Researcher: The target is a UspA domain-containing protein from Actinomycetes, with the sequence MAVMVWINPAAAWESAVDAVAGMAFEEIVLLLVTEGGGAAAPDTLTGLLGPAGHEPGEAFAGVEEEQAAALFDEAEARMGRPVRRLWERGVPEHEVVTAASGADLLVCVRDGAPGLPGPDSLGPATRFVVDHAPCGVLLVWPGDRSPRGEG

The starting minibinder is GEYRFSLNGLTLTIRLTDDTVRISFSFRYSGSAARYALRLLRILARRLREAFGVDVDFDYDRETNTLIGRWRDRNGNEQTHTHRLPRV

Modeller: All structures and binding changes here are computed predictions, not measurements.

Researcher: The first step makes the binder replacements E2S and R47E. What happens?

Modeller: E2 has no lasting contact, while the helical R47 lies against target F60 and V63, hydrogen-bonds to the backbone of A59 and A61, and pairs with E66. Predicted binding is reduced, so neither is kept. S2 gains a backbone hydrogen bond to target D43, but E47 puts a negative charge beside E66, a likely cost.

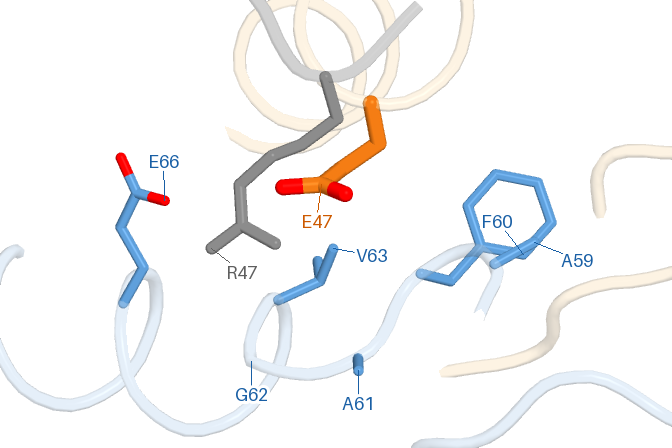
R47E near target F60, V63 and E66, with the old side chain gray, the new one orange and target residues blue. Throughout, dashed lines are the polar contacts of just the one model drawn; the discussion ignores those that don't recur across predictions.

Researcher: And I43R, in the same helix?

Modeller: I43 rests on target V63, E66 and Q67. The replacement outperforms in silico and becomes the best design so far. R43 forms a salt bridge with E66 and a hydrogen bond to Q67, so arginine probably suits these polar neighbours better.

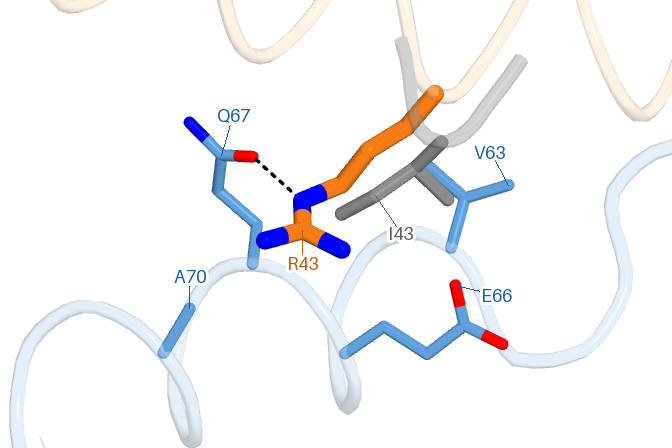
I43R with target V63, E66 and Q67.

Researcher: What about F5G, S6G, E50Y and F52A?

Modeller: On the first strand, F5 covers target F60 and V63, and S6 grazes G36 and G37. In the helix, E50 skims target A52 and H54, and F52 meets A59. The calculation disfavors the set. The binder shifts, and positions 5, 50 and 52 lose contact. Removing the aromatic rings plausibly costs hydrophobic packing, and glycines may loosen the strand.

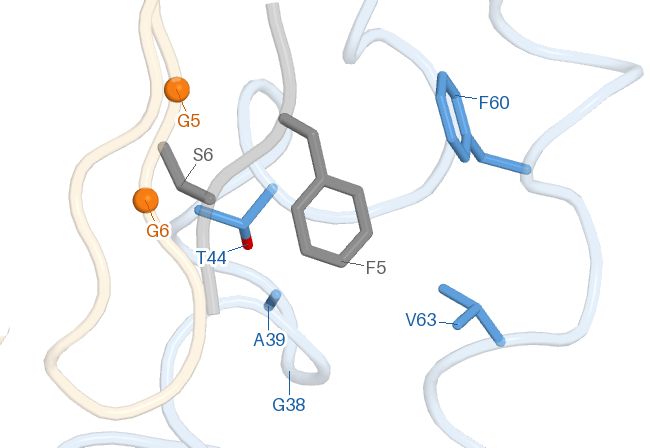
S6G and F5G with target G38, T44, F60 and V63.

Researcher: Next come R4K, F5I, L7A and R62I.

Modeller: R4 brushes target F60, F5 sits on F60 and V63, and L7 on E64; the binder's loop residue R62 has no partner. The result is a large predicted loss. I5 reaches only F60, and the binder's N8 loses its hydrogen bonds to target E35. Smaller side chains may seat the strand poorly, though no single replacement can be blamed.

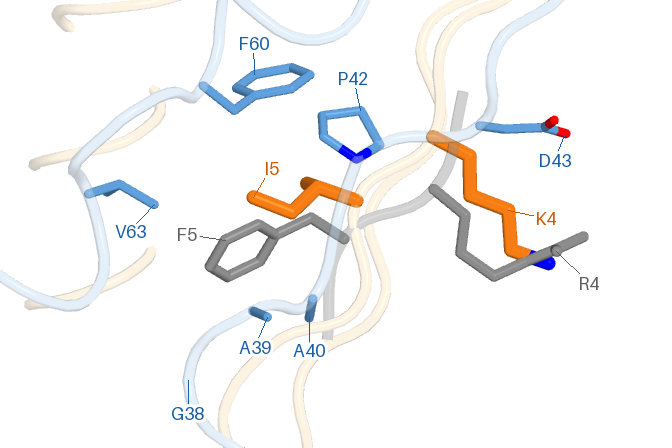
F5I and R4K with target F60 and V63.

Researcher: How does E2V fare?

Modeller: E2 holds nothing on the target. Predicted binding is unchanged, and E2 stays. Valine only grazes target P42 and T44, probably too lightly to matter.

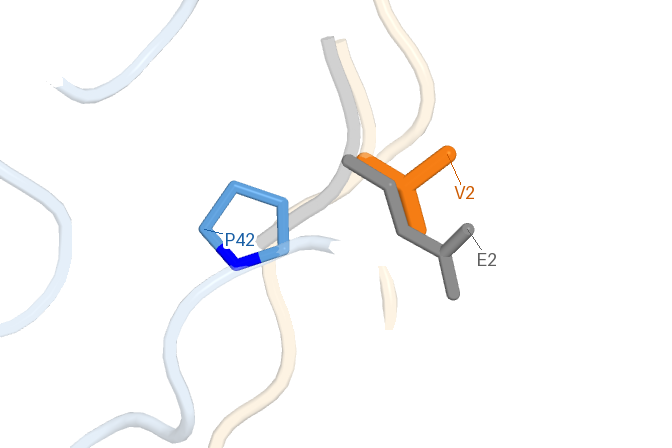
E2V with target P42.

Researcher: And V88N, at the binder's far end?

Modeller: V88 leans on target A113. The calculation has no preference, so valine remains. N88 leans on target P114 instead, apparently an even trade.

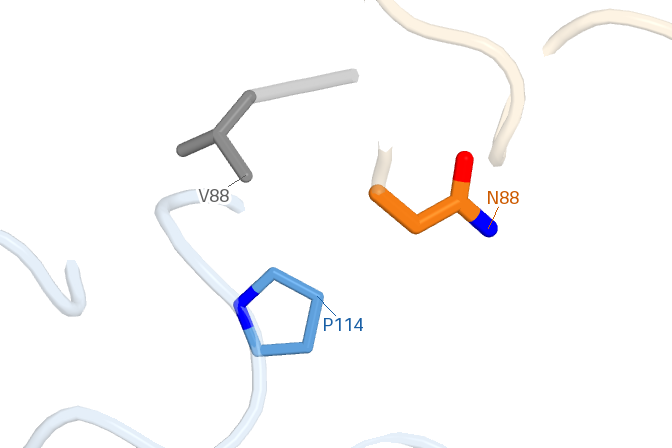
V88N near target P114, with the old binder laid onto the new pose.

Researcher: Does R62E matter?

Modeller: R62 does not engage the target. The replacement performs about equally in silico and is dropped. E62 finds no partner either, which likely explains the indifference to charge.

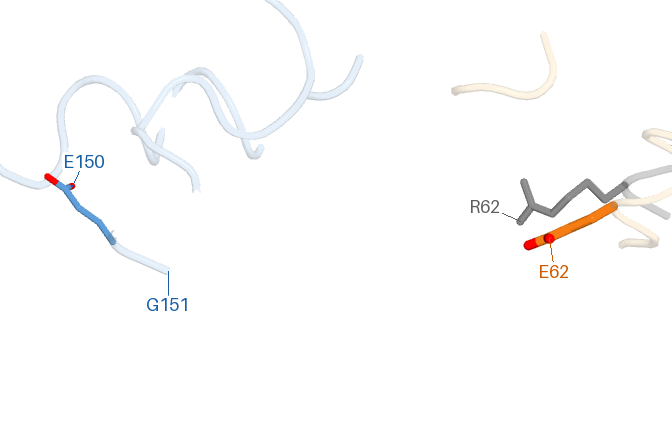
R62E with target E150 and G151.

Researcher: Now G1Y, Y29S, Y36S and R39N?

Modeller: G1 is free, and the loop residue Y29 touches target A10. In the helix, Y36 spans target P9, Q67 and L71, and R39 pairs with E74. This set is expected to hurt badly. Y1 reaches target L48 through P51, but S36 offers just a hydrogen bond to P9's backbone, N39 loses the salt bridge, and the binder's N8 lets go of target T34 and E35. Those losses probably outweigh the new contacts.

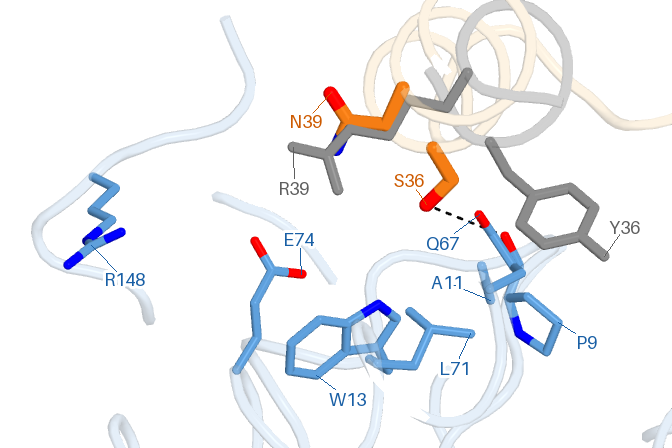
Y36S and R39N with target P9, Q67, L71 and E74.

Researcher: What does Y36M do alone?

Modeller: It replaces the ring lying across target P9, Q67 and L71. There is no clear predicted gain or loss, and tyrosine stays. M36 retains only P9, suggesting that a sizeable nonpolar side chain can suffice here.

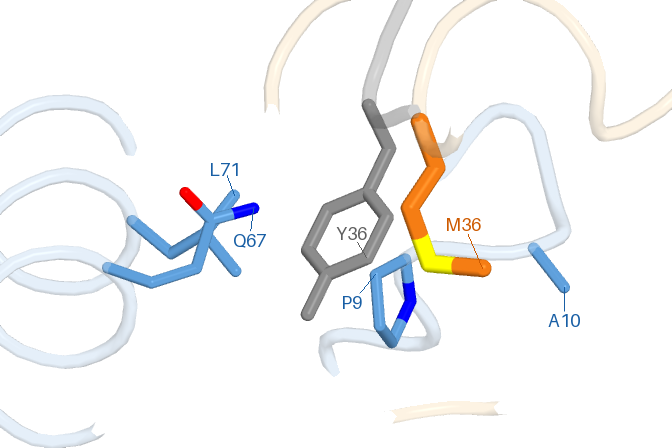
Y36M with target P9, Q67 and L71.

Researcher: And R47M?

Modeller: R47 contacts target F60, V63, the A61 backbone and E66. The replacement underperforms severely in silico. No reliable bound arrangement emerges, so new contacts cannot be read. Methionine, like glutamate earlier, lacks arginine's positive, hydrogen-donating tip, which appears important.

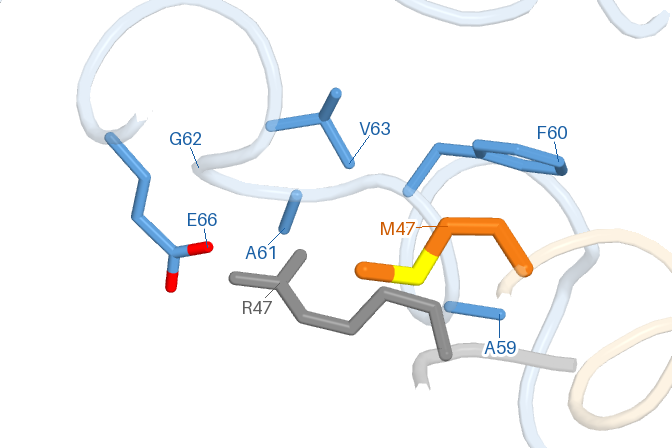
R47M with target F60, A61, V63 and E66.

Researcher: What of L7I, L40M, A51G and R62M?

Modeller: L7 meets target E64, the helical L40 and A51 meet Q67 and A59 respectively, and R62 is unengaged. The calculation strongly disfavors the combination. I7 adds target G36, M40 keeps Q67, G51 only skims P51 and A59, and M62 stays free. Glycine might weaken the helix, but the contacts do not explain so large a drop.

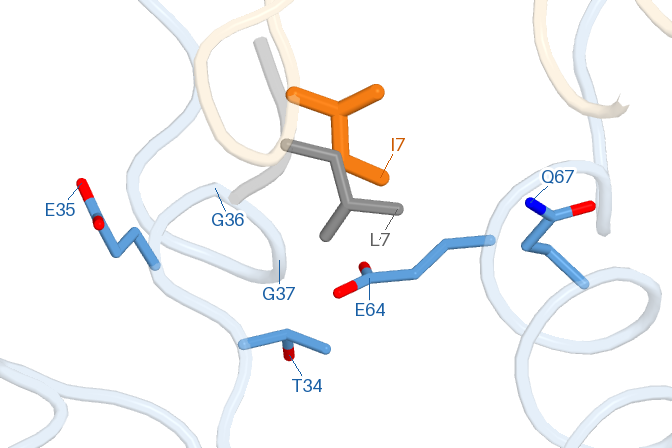
L7I with target G36 and E64.

Researcher: Next are Y29I, R35N, R43W and R47M.

Modeller: Y29 touches target A10. The helical R35 pairs with target E14 and E74, though it lies near R148, and R43 and R47 both pair with E66. Predicted binding is sharply reduced. The binder has no dependable placement, perhaps because it loses so much positive charge facing glutamates, although R47M alone does the same.

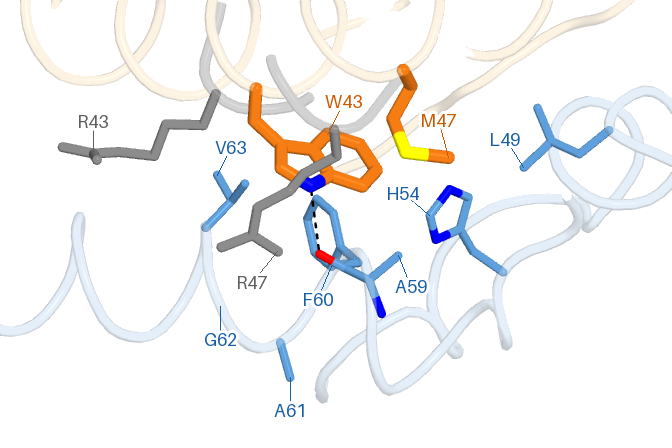
R47M and R43W with target A59, F60 and V63.

Researcher: How about E2V, S32D, R39M and V88N?

Modeller: E2 is free, the loop residue S32 hydrogen-bonds to target A10's backbone, R39 pairs with E74, and V88 touches A113. Together they give a predicted gain and become the best design so far. D32 forms a salt bridge with target R145, M39 settles against Q67, and V2 and N88 make no stable contact. Since E2V and V88N were each neutral alone, S32D and R39M are the likelier contributors, but neither is isolated.

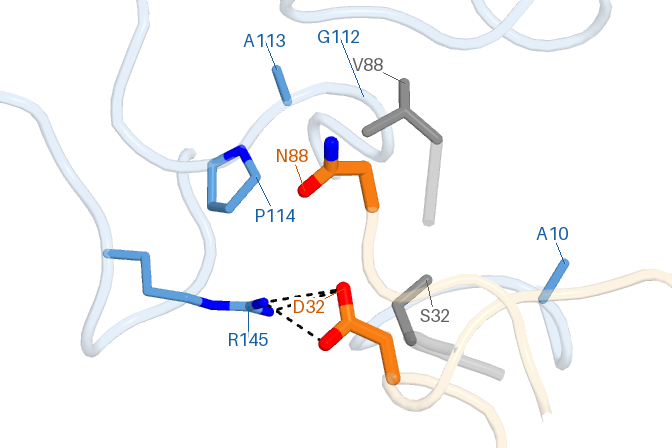
V88N and S32D with target A10, A113, P114 and R145.

Researcher: Then L40V and L48I, both in the helix?

Modeller: L40 rests against target Q67, and L48 against F60. The pair is expected to help and is carried forward. Both keep their partners, while the binder's N8 gains a hydrogen bond to target V33's backbone and N88 reaches P114. The reshaped side chains may seat the binder better, though their own contacts do not show why.

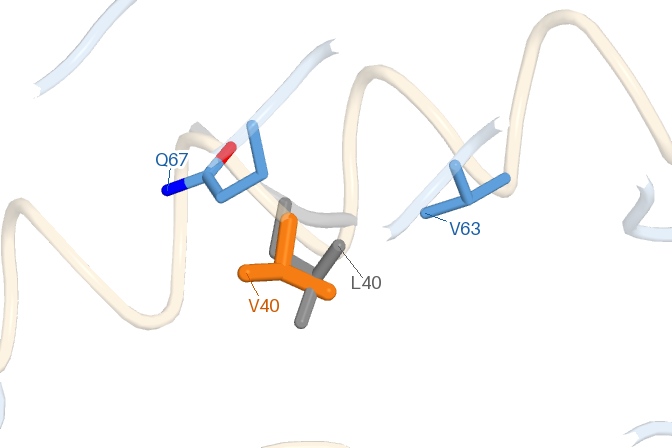
L40V with target V63 and Q67.

Researcher: What does Y3T change?

Modeller: Y3, on the first strand, only brushes target F60. Predicted binding holds level, so Y3 stays. T3 sits against target P56 and F60, suggesting the ring is dispensable.

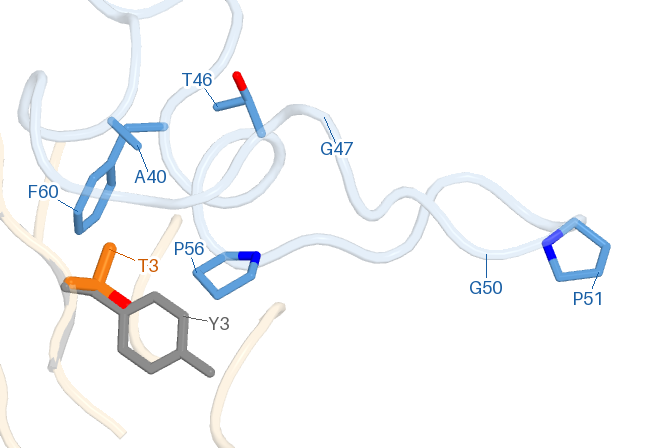
Y3T with target P56 and F60.

Researcher: And Y3M?

Modeller: It replaces the same light touch on target F60. The calculation neither favors nor disfavors it, and it is not kept. M3 contacts target P56, A59 and F60, so extra contact at this position seems to add little.

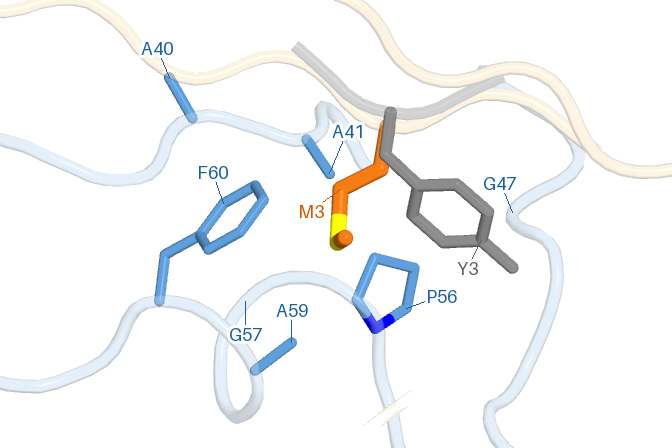
Y3M with target P56, A59 and F60.

Researcher: What about G1N?

Modeller: G1 has no target partner. The replacement is expected to make little difference, and glycine stays. N1 merely grazes target L49, probably too weakly to count.

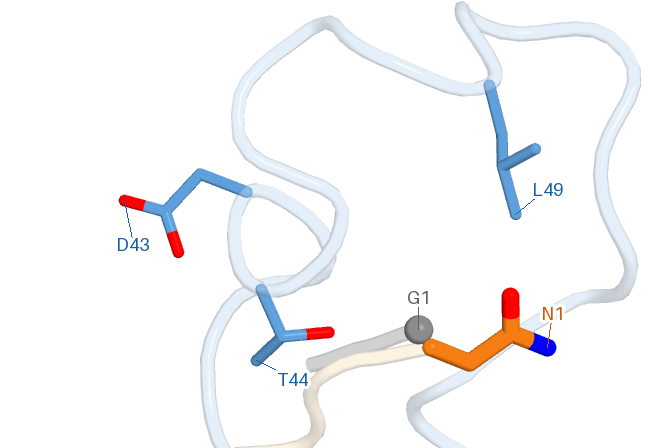
G1N with target D43, T44 and L49.

Researcher: Which design is best overall?

Modeller: The one carrying E2V, S32D, R39M, L40V, I43R, L48I and V88N. It far outperforms the start in silico, with a confidently predicted interface.

Its sequence is GVYRFSLNGLTLTIRLTDDTVRISFSFRYSGDAARYALMVLRRLARRIREAFGVDVDFDYDRETNTLIGRWRDRNGNEQTHTHRLPRN

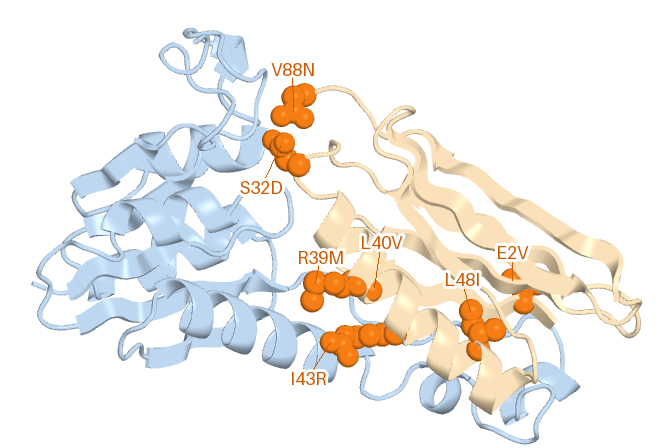
The final complex, with the target pale blue, the binder pale orange and side chains that differ from the start as orange spheres.

Researcher: So what does this target want from a binder?

Modeller: The predictions favor arginines at binder positions 43 and 47 facing target E66, the best-isolated evidence here. They also favor hydrophobic cover for target A59, F60 and V63, supplied by binder F5, L44, I48, A51 and F52. The best design further has N8 bonding to the backbone of target V33 and E35, R35 pairing with target E14 and E74, an acidic D32 facing target R145, and nonpolar M39 and V40 against target Q67. Support for these comes from contacts and grouped replacements, so it is less certain.

Binder position 36 accepts tyrosine or methionine against target P9, while positions 1, 2, 3, 62 and 88 tolerate the single replacements tried. The predictions argue against removing the positive charge at 47 and, more tentatively, against shrinking F5, L7 or F52, or cutting Y36 down to serine.